# Fitting a minibinder to a mixed surface on NusB

A surface that mixes greasy and charged side chains asks two things of a binder. It has to cover the hydrocarbon, and it has to do so without cutting polar groups off from water and leaving them unpaired. Our site on the transcription antitermination protein NusB, from an Oscillospiraceae bacterium, poses this problem: helices bearing phenylalanine, methionine and tyrosine lie beside charged side chains and polar loops.

The target sequence: MAEKTITRREARELLLGLLFESEFRTDESYIEIYAASAEERLIPDDKYIKNAYYTIFEHKDKIDERIGKSANGWRADRLSKMSRSLLRLGAYEMMFESAIPFNVTINEVIELTKTYDDPKARTFINGVLNSMKSELEAEGVKKEERKK

The starting design, a helical minibinder of 66 residues: MKEKFLELLEIAKEKAKDLGDEKLKDAFEELIEIFETLDDDNEEDIKKMLFYRKYMERALEYIEKR

Computed backbone of the complex, before any changes:
Amino acid sequence: MAEKTITRREARELLLGLLFESEFRTDESYIEIYAASAEERLIPDDKYIKNAYYTIFEHKDKIDERIGKSANGWRADRLSKMSRSLLRLGAYEMMFESAIPFNVTINEVIELTKTYDDPKARTFINGVLNSMKSELEAEGVKKEERKK
Amino acid sequence: MKEKFLELLEIAKEKAKDLGDEKLKDAFEELIEIFETLDDDNEEDIKKMLFYRKYMERALEYIEKR
Repeated sequence: MAEKTITRREARELLLGLLFESEFRTDESYIEIYAASAEERLIPDDKYIKNAYYTIFEHKDKIDERIGKSANGWRADRLSKMSRSLLRLGAYEMMFESAIPFNVTINEVIELTKTYDDPKARTFINGVLNSMKSELEAEGVKKEERKK
Repeated sequence: MKEKFLELLEIAKEKAKDLGDEKLKDAFEELIEIFETLDDDNEEDIKKMLFYRKYMERALEYIEKR
């Protein structure tokens, strides 16, 4: 039963939910939050979700720093919790997922934004993620060729 | 369903305030303000509300016990 696969899109949605929830569990570690959520919500044993969630919080300062740079002076504390969660997911994929093309991440995060965030956030989030792509490309970051 | 969830969020906000956790209090206030704008008759807003309720359930239980 746990072997039923989920799509990457479904995994991103679950990851977004965990990232959002974590904003409200300020006295718990991300390890505790993930363990409790996996047990209670029957989160599939999916490598993307666990790896992404752990990597985001293990490298939170680095990820948030990139977001702040790419937001061109927007303050992180002015972001809604949902917008911040969306940007952390996007930044994670761009910075740490070598096999996921930049434009795939942008498109998927924008679809999540349209569904779950304030409609007015779409332009802002799109701008931040495109700026981040350009910065990473200028720094020499390249995405791998698709593997079989 | 909207009004019941708003009541739970208000209780959680007051608990965060009593605990002295200003960032958490502000986070609950933000979510309360979002929920107040959502329309029970709008399918897209219902989808947002169900998502928020699903992922906030554990957080609300957690703060109640703090």

All structures and effects here come from computational predictions of the interface, not from measurements. Each design is compared with the parent sequence, the best one up to that point.

## 1. Y52F/M56V/A59V

These three mutations in the binder's third helix give a large predicted loss. F52 still touches target F20 and M82 but lacks the hydroxyl that bonded to the backbone of Y116. V56 no longer reaches target F20 and F24, and V59 keeps F24 but loses R25. Any of these could contribute, as could valine's poor fit in helices.

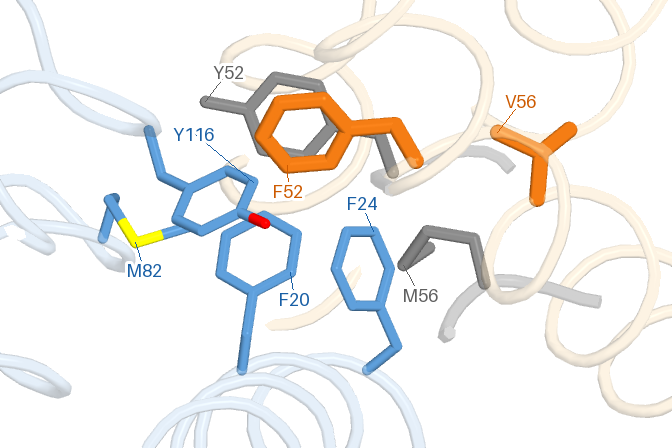
Y52F and M56V near target F20, F24, M82 and Y116, with old side chains in gray, new ones in orange and target residues in blue. Dashes in these pictures mark polar contacts in a single prediction; the text follows the consensus of the predictions, so the two can differ.

## 2. R58Q

Computed binding holds about level with R58Q, and the parent sequence stays. Arginine forms a salt bridge with target E40 but sits near the positive R25. Glutamine gives up the bridge, stays against E40 and hydrogen-bonds to R25. The lost attraction and the relieved repulsion may roughly cancel.

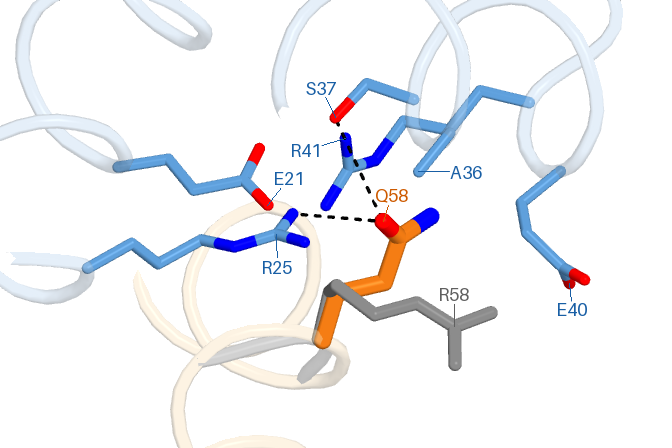
R58Q among target E21, R25, E40 and R41.

## 3. L24H

L24H makes a much poorer predicted binder. Leucine, in the second helix, rests against target F24 and T26. Histidine trades that packing for a hydrogen bond to the F24 backbone, while binder D21, F28 and L31 also lose contacts. A polar ring seems a poor substitute for hydrocarbon here.

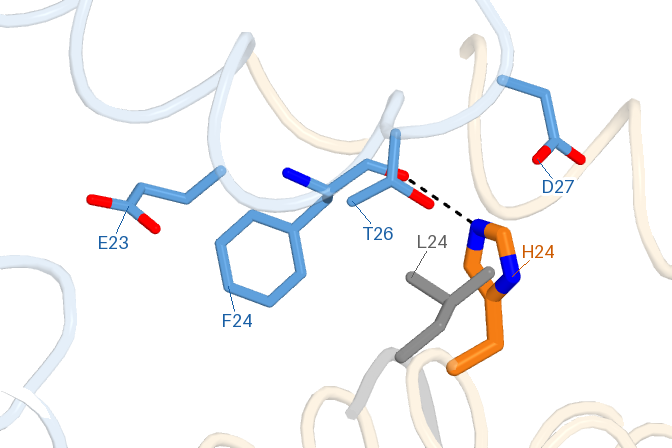
L24H beside target F24 and T26.

## 4. K48H

K48H is predicted to destabilize the complex severely. The long lysine lies along target T115 and Y116 and hydrogen-bonds to the backbone of D117. Histidine touches and bonds to Y116 alone, so lysine's reach probably matters.

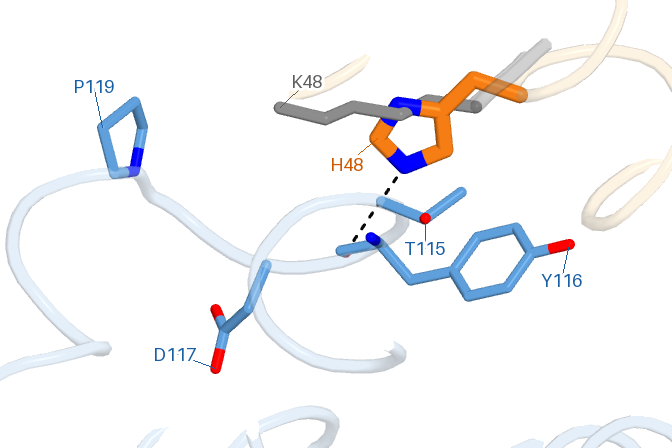
K48H next to target T115, Y116 and D117.

## 5. F51L/Y55F/Y62F

Computed binding goes down sharply with F51L/Y55F/Y62F. The model cannot place this binder reliably, so only the old contacts can guide us. F51 sat among target L16, G17, M82 and Y116, Y55 met G17 and R41, and Y62 hydrogen-bonded to D27. An aromatic ring and two hydroxyls vanish together, and their effects cannot be separated.

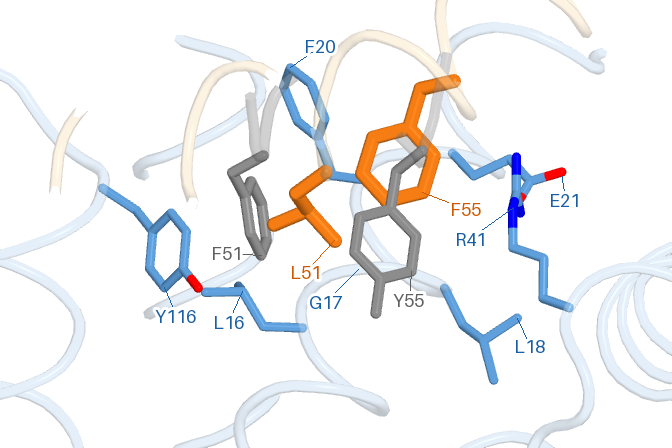
F51L and Y55F with target L16, G17, R41 and Y116.

## 6. F28V/K47E/A59G

This combination is expected to hurt a great deal. V28 still meets target F24, but E47 reverses a charge and loses target Y116, keeping only T115. G59 has no methyl group to set against target F24 and merely grazes E21 and R25. Thinner packing is a plausible cause, and glycine may also loosen the helix.

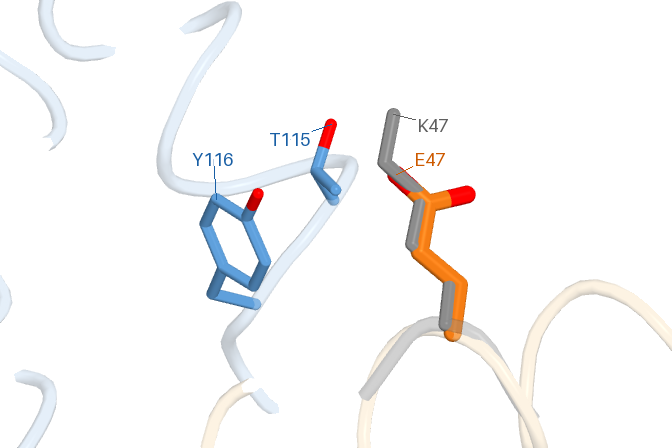
K47E beside target T115 and Y116.

## 7. D21I

The result of D21I is a large predicted loss. Aspartate, in the loop before the binder's second helix, hydrogen-bonds to target T26, which an isoleucine side chain cannot do. No dependable bound arrangement emerges. The aspartate may anchor this edge of the interface, shape its own loop, or both.

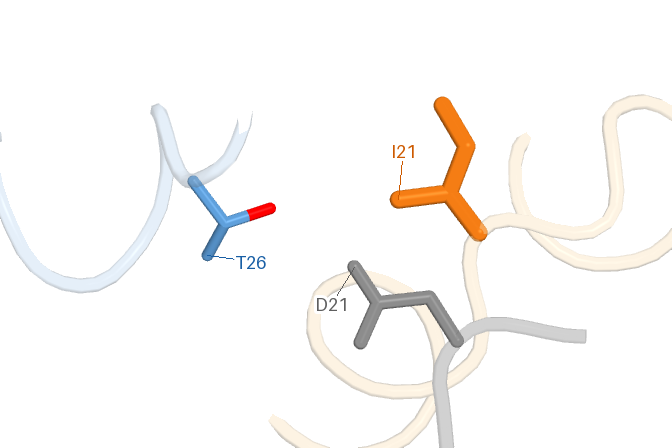
D21I near target T26.

## 8. K13Y/A27F/M56L

Together, these mutations send computed binding far down. Binder position 13 has no lasting target contact with either side chain. F27 adds target F20 to the F24 and K81 contacts that alanine made, but L56 loses methionine's hold on F20 and F24. The bond from binder D21 to target T26 also goes. As in design 1, a branched replacement for M56 falls out of contact, though neither design tests it alone.

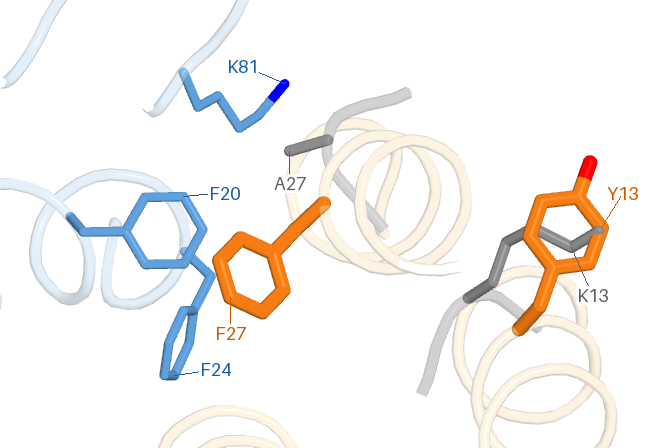
A27F and K13Y, with target F20, F24 and K81.

## 9. L24I/E30R/Y62M

L24I/E30R/Y62M yields a far poorer predicted binder. I24 keeps target F24 but loses T26. E30 had a salt bridge to target K81 and a hydrogen bond to its backbone, whereas R30, now of like charge, touches only S80. M62 lies against target R25 and E28 without tyrosine's hydrogen bonds to D27. Polar links at separate edges disappear at once, which may explain the drop.

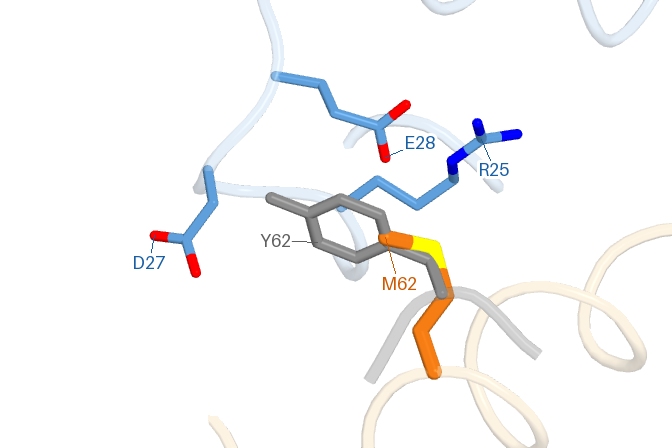
Y62M alongside target R25, D27 and E28.

## 10. Y55Q

Y55Q brings a predicted gain and becomes the parent sequence. Tyrosine touched target G17 and R41, and glutamine keeps only G17. Binder Y62 also shifts some contact from target D27 to R25. These contacts don't explain the gain, though a slimmer, flexible polar side chain may sit more easily between the target helix and its charged neighbors.

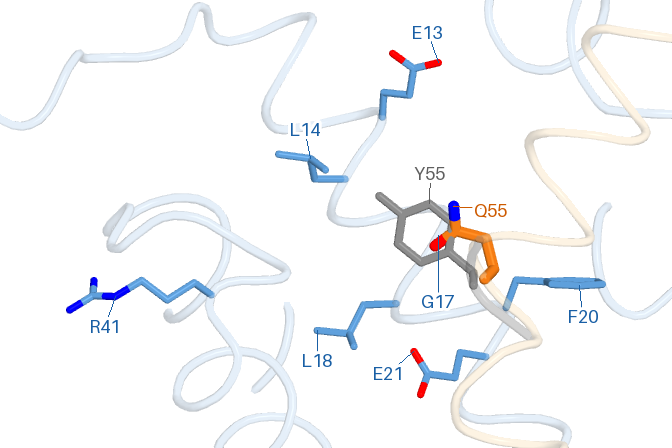
Y55Q near target G17, F20, E21 and R41.

## 11. L24I/A27Y/A59W

This trio is predicted to destabilize the complex greatly. I24 again loses target T26, Y27 adds F20, and W59 bonds to the backbone of target F24 while losing R25. Binder D21 loses its bond to T26, and E30 loses S80 and the K81 backbone. Two new rings around target F24 may crowd the binder out of position.

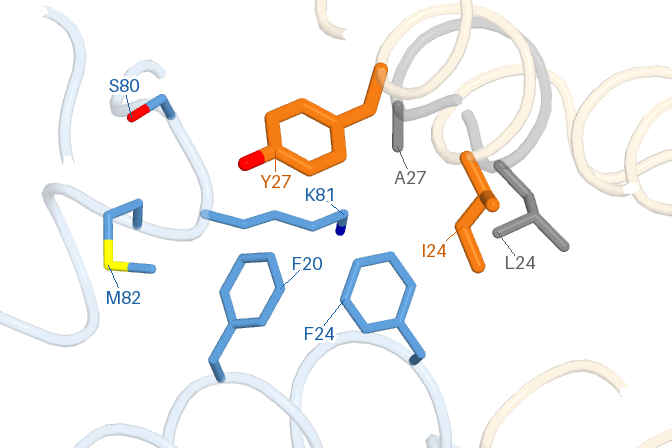
A27Y and L24I near target F20, F24 and K81, with the old binder laid onto the new pose.

## 12. E61K

E61K leaves computed binding essentially unchanged and is not kept. Neither side chain makes a persistent target contact, which probably explains why this third-helix position tolerates a charge reversal.

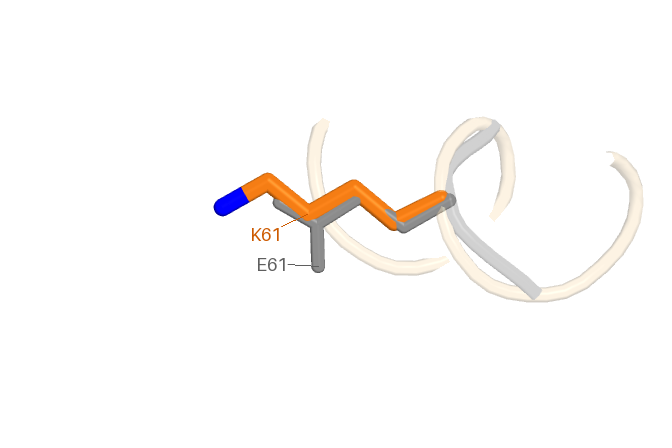
E61K, with no target residue close enough to draw.

## 13. F28Q/F51L/Q55Y

A large predicted loss follows from F28Q/F51L/Q55Y, and the binder's placement becomes uncertain. The mutations remove the ring that touched target F24 and the ring that sat by M82 and Y116, and they undo design 10. Design 5 also contained F51L and also lacked a reliable placement, which casts suspicion on that mutation without isolating it.

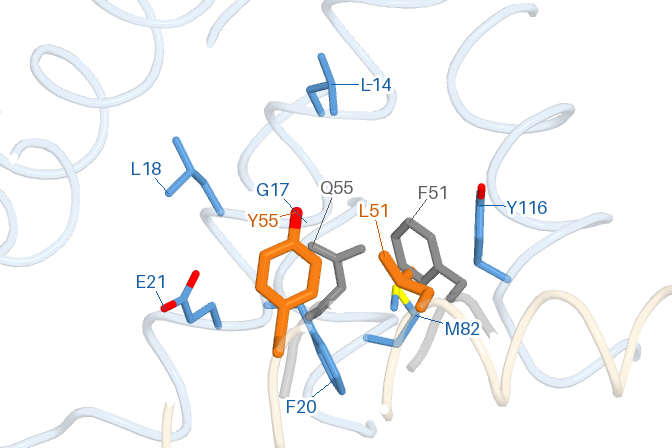
F51L and Q55Y near target G17, F20, M82 and Y116.

## 14. L24I/F28I/F51Y

Computed binding falls steeply with these three mutations. Y51 keeps most of phenylalanine's neighbors and gains hydrogen bonds to the backbone of target E13 and G17. I28 still touches target F24, but I24 only brushes F24 and T26, and binder D21 and R66 both lose their bonds to T26. The new hydrogen bonds apparently do not make up for a loosened grip on this loop.

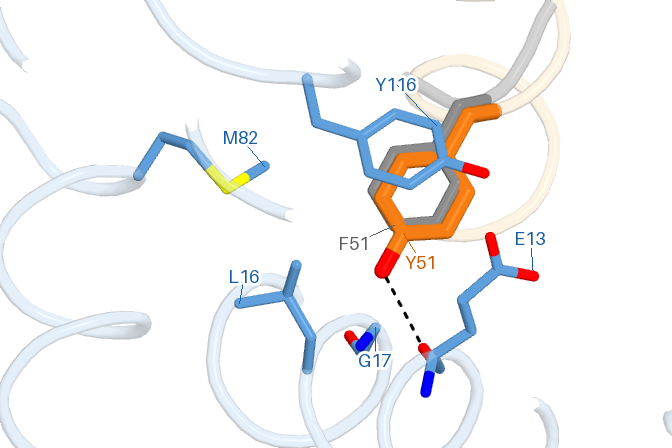
F51Y among target E13, L16, G17, M82 and Y116.

## 15. A27F/T37S/K54F

A27F/T37S/K54F is a better predicted binder, and all three mutations enter the parent sequence. F27 spreads across target F20, E23, F24 and K81, where alanine met only the last two. F54 rests against target R41, which lysine did not steadily touch in the parent. Binder position 37 stays out of contact.

Binder K47 gains a salt bridge to target E13, while E30 exchanges its bridge to K81 for a bond to the M82 backbone. Binder F28 loses target F24. The added aromatic coverage may account for the gain, but no single mutation can take credit, and A27F was also part of the large loss in design 8.

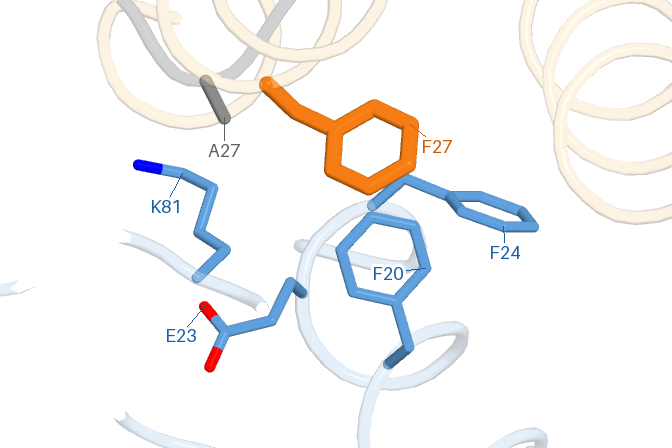
A27F against target F20, E23, F24 and K81.

## 16. R53G

R53G is expected to hurt, so arginine stays. Neither residue has a steady target contact. Binder E30 regains its salt bridge to target K81 and loses the M82 bond, while D21 sits less snugly against T26. Glycine's flexibility may weaken the third helix and so disturb the interface indirectly.

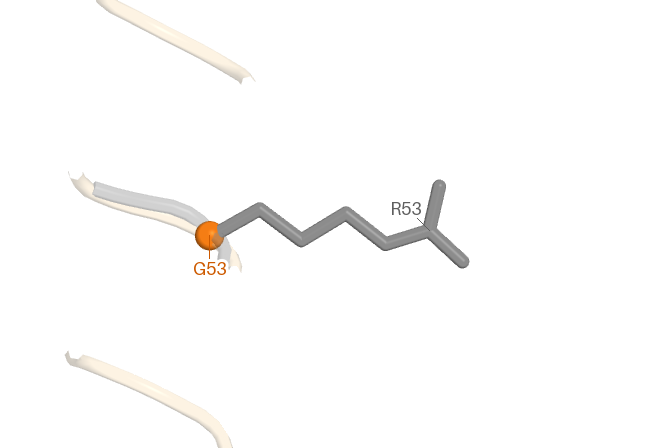
R53G, with no target residue near enough to show.

## 17. M1P

M1P makes no appreciable difference to predicted binding and is not adopted. The binder's first residue has no regular contact with the target in either form, and proline at the chain's very start has no preceding helix to break.

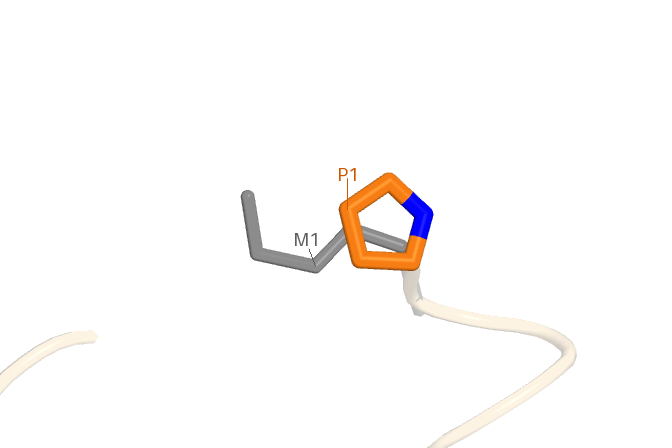
M1P, with no target residue within drawing range.

## 18. D26E

With D26E, computed binding stays about the same, as does the parent sequence. The binder's aspartate only skims target K81, while the longer glutamate forms a salt bridge with it. An ion pair near water may earn little more than it costs in lost hydration and flexibility.

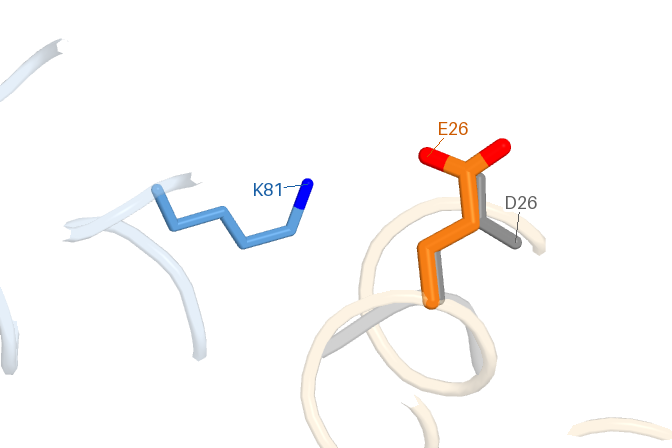
D26E beside target K81.

## The final design

The best design overall is design 15, which carries A27F/T37S/K54F/Y55Q. It is a better predicted binder than the start, and its interface is modelled with confidence.

The final sequence: MKEKFLELLEIAKEKAKDLGDEKLKDFFEELIEIFESLDDDNEEDIKKMLFYRFQMERALEYIEKR

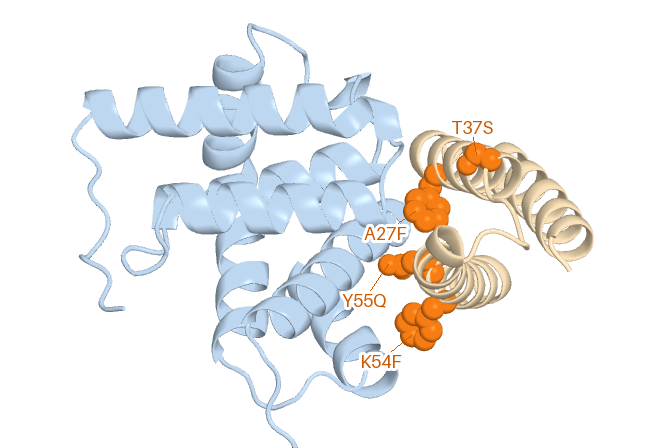
The final complex, with the target in pale blue, the binder in pale orange and side chains that differ from the start as orange spheres.

## What this target wants

The predictions favor a hydrophobic center over target F20, F24, M82 and Y116. Binder L24, F27, L31 and A59 cover the phenylalanines, while F51 and Y52 meet M82 and Y116, with the Y52 hydroxyl available to bond to the target backbone. Of these positions, only 24 was changed alone, and there leucine is strongly preferred to histidine.

Around that center, the predictions favor well-placed polar groups. The clearest cases are aspartate at 21 for target T26, lysine at 48 for the D117 backbone, and glutamine over tyrosine at 55. In the final model, Q55 hydrogen-bonds to the backbone of target G17 and to R41, which F54 also touches. With less direct evidence, the predictions support E30 by target K81, K47 by E13, and Y62 and R66 along the loop at T26 and D27. Position 58 accepted either arginine or glutamine.

The predictions argue against glycine at 53 and against losing the D21 bond to target T26, a recurring feature of large losses. F51L, L24I and branched replacements for M56 also warrant caution, though they appeared only in combination. An extra hydrogen bond or salt bridge alone is no guarantee of a predicted gain.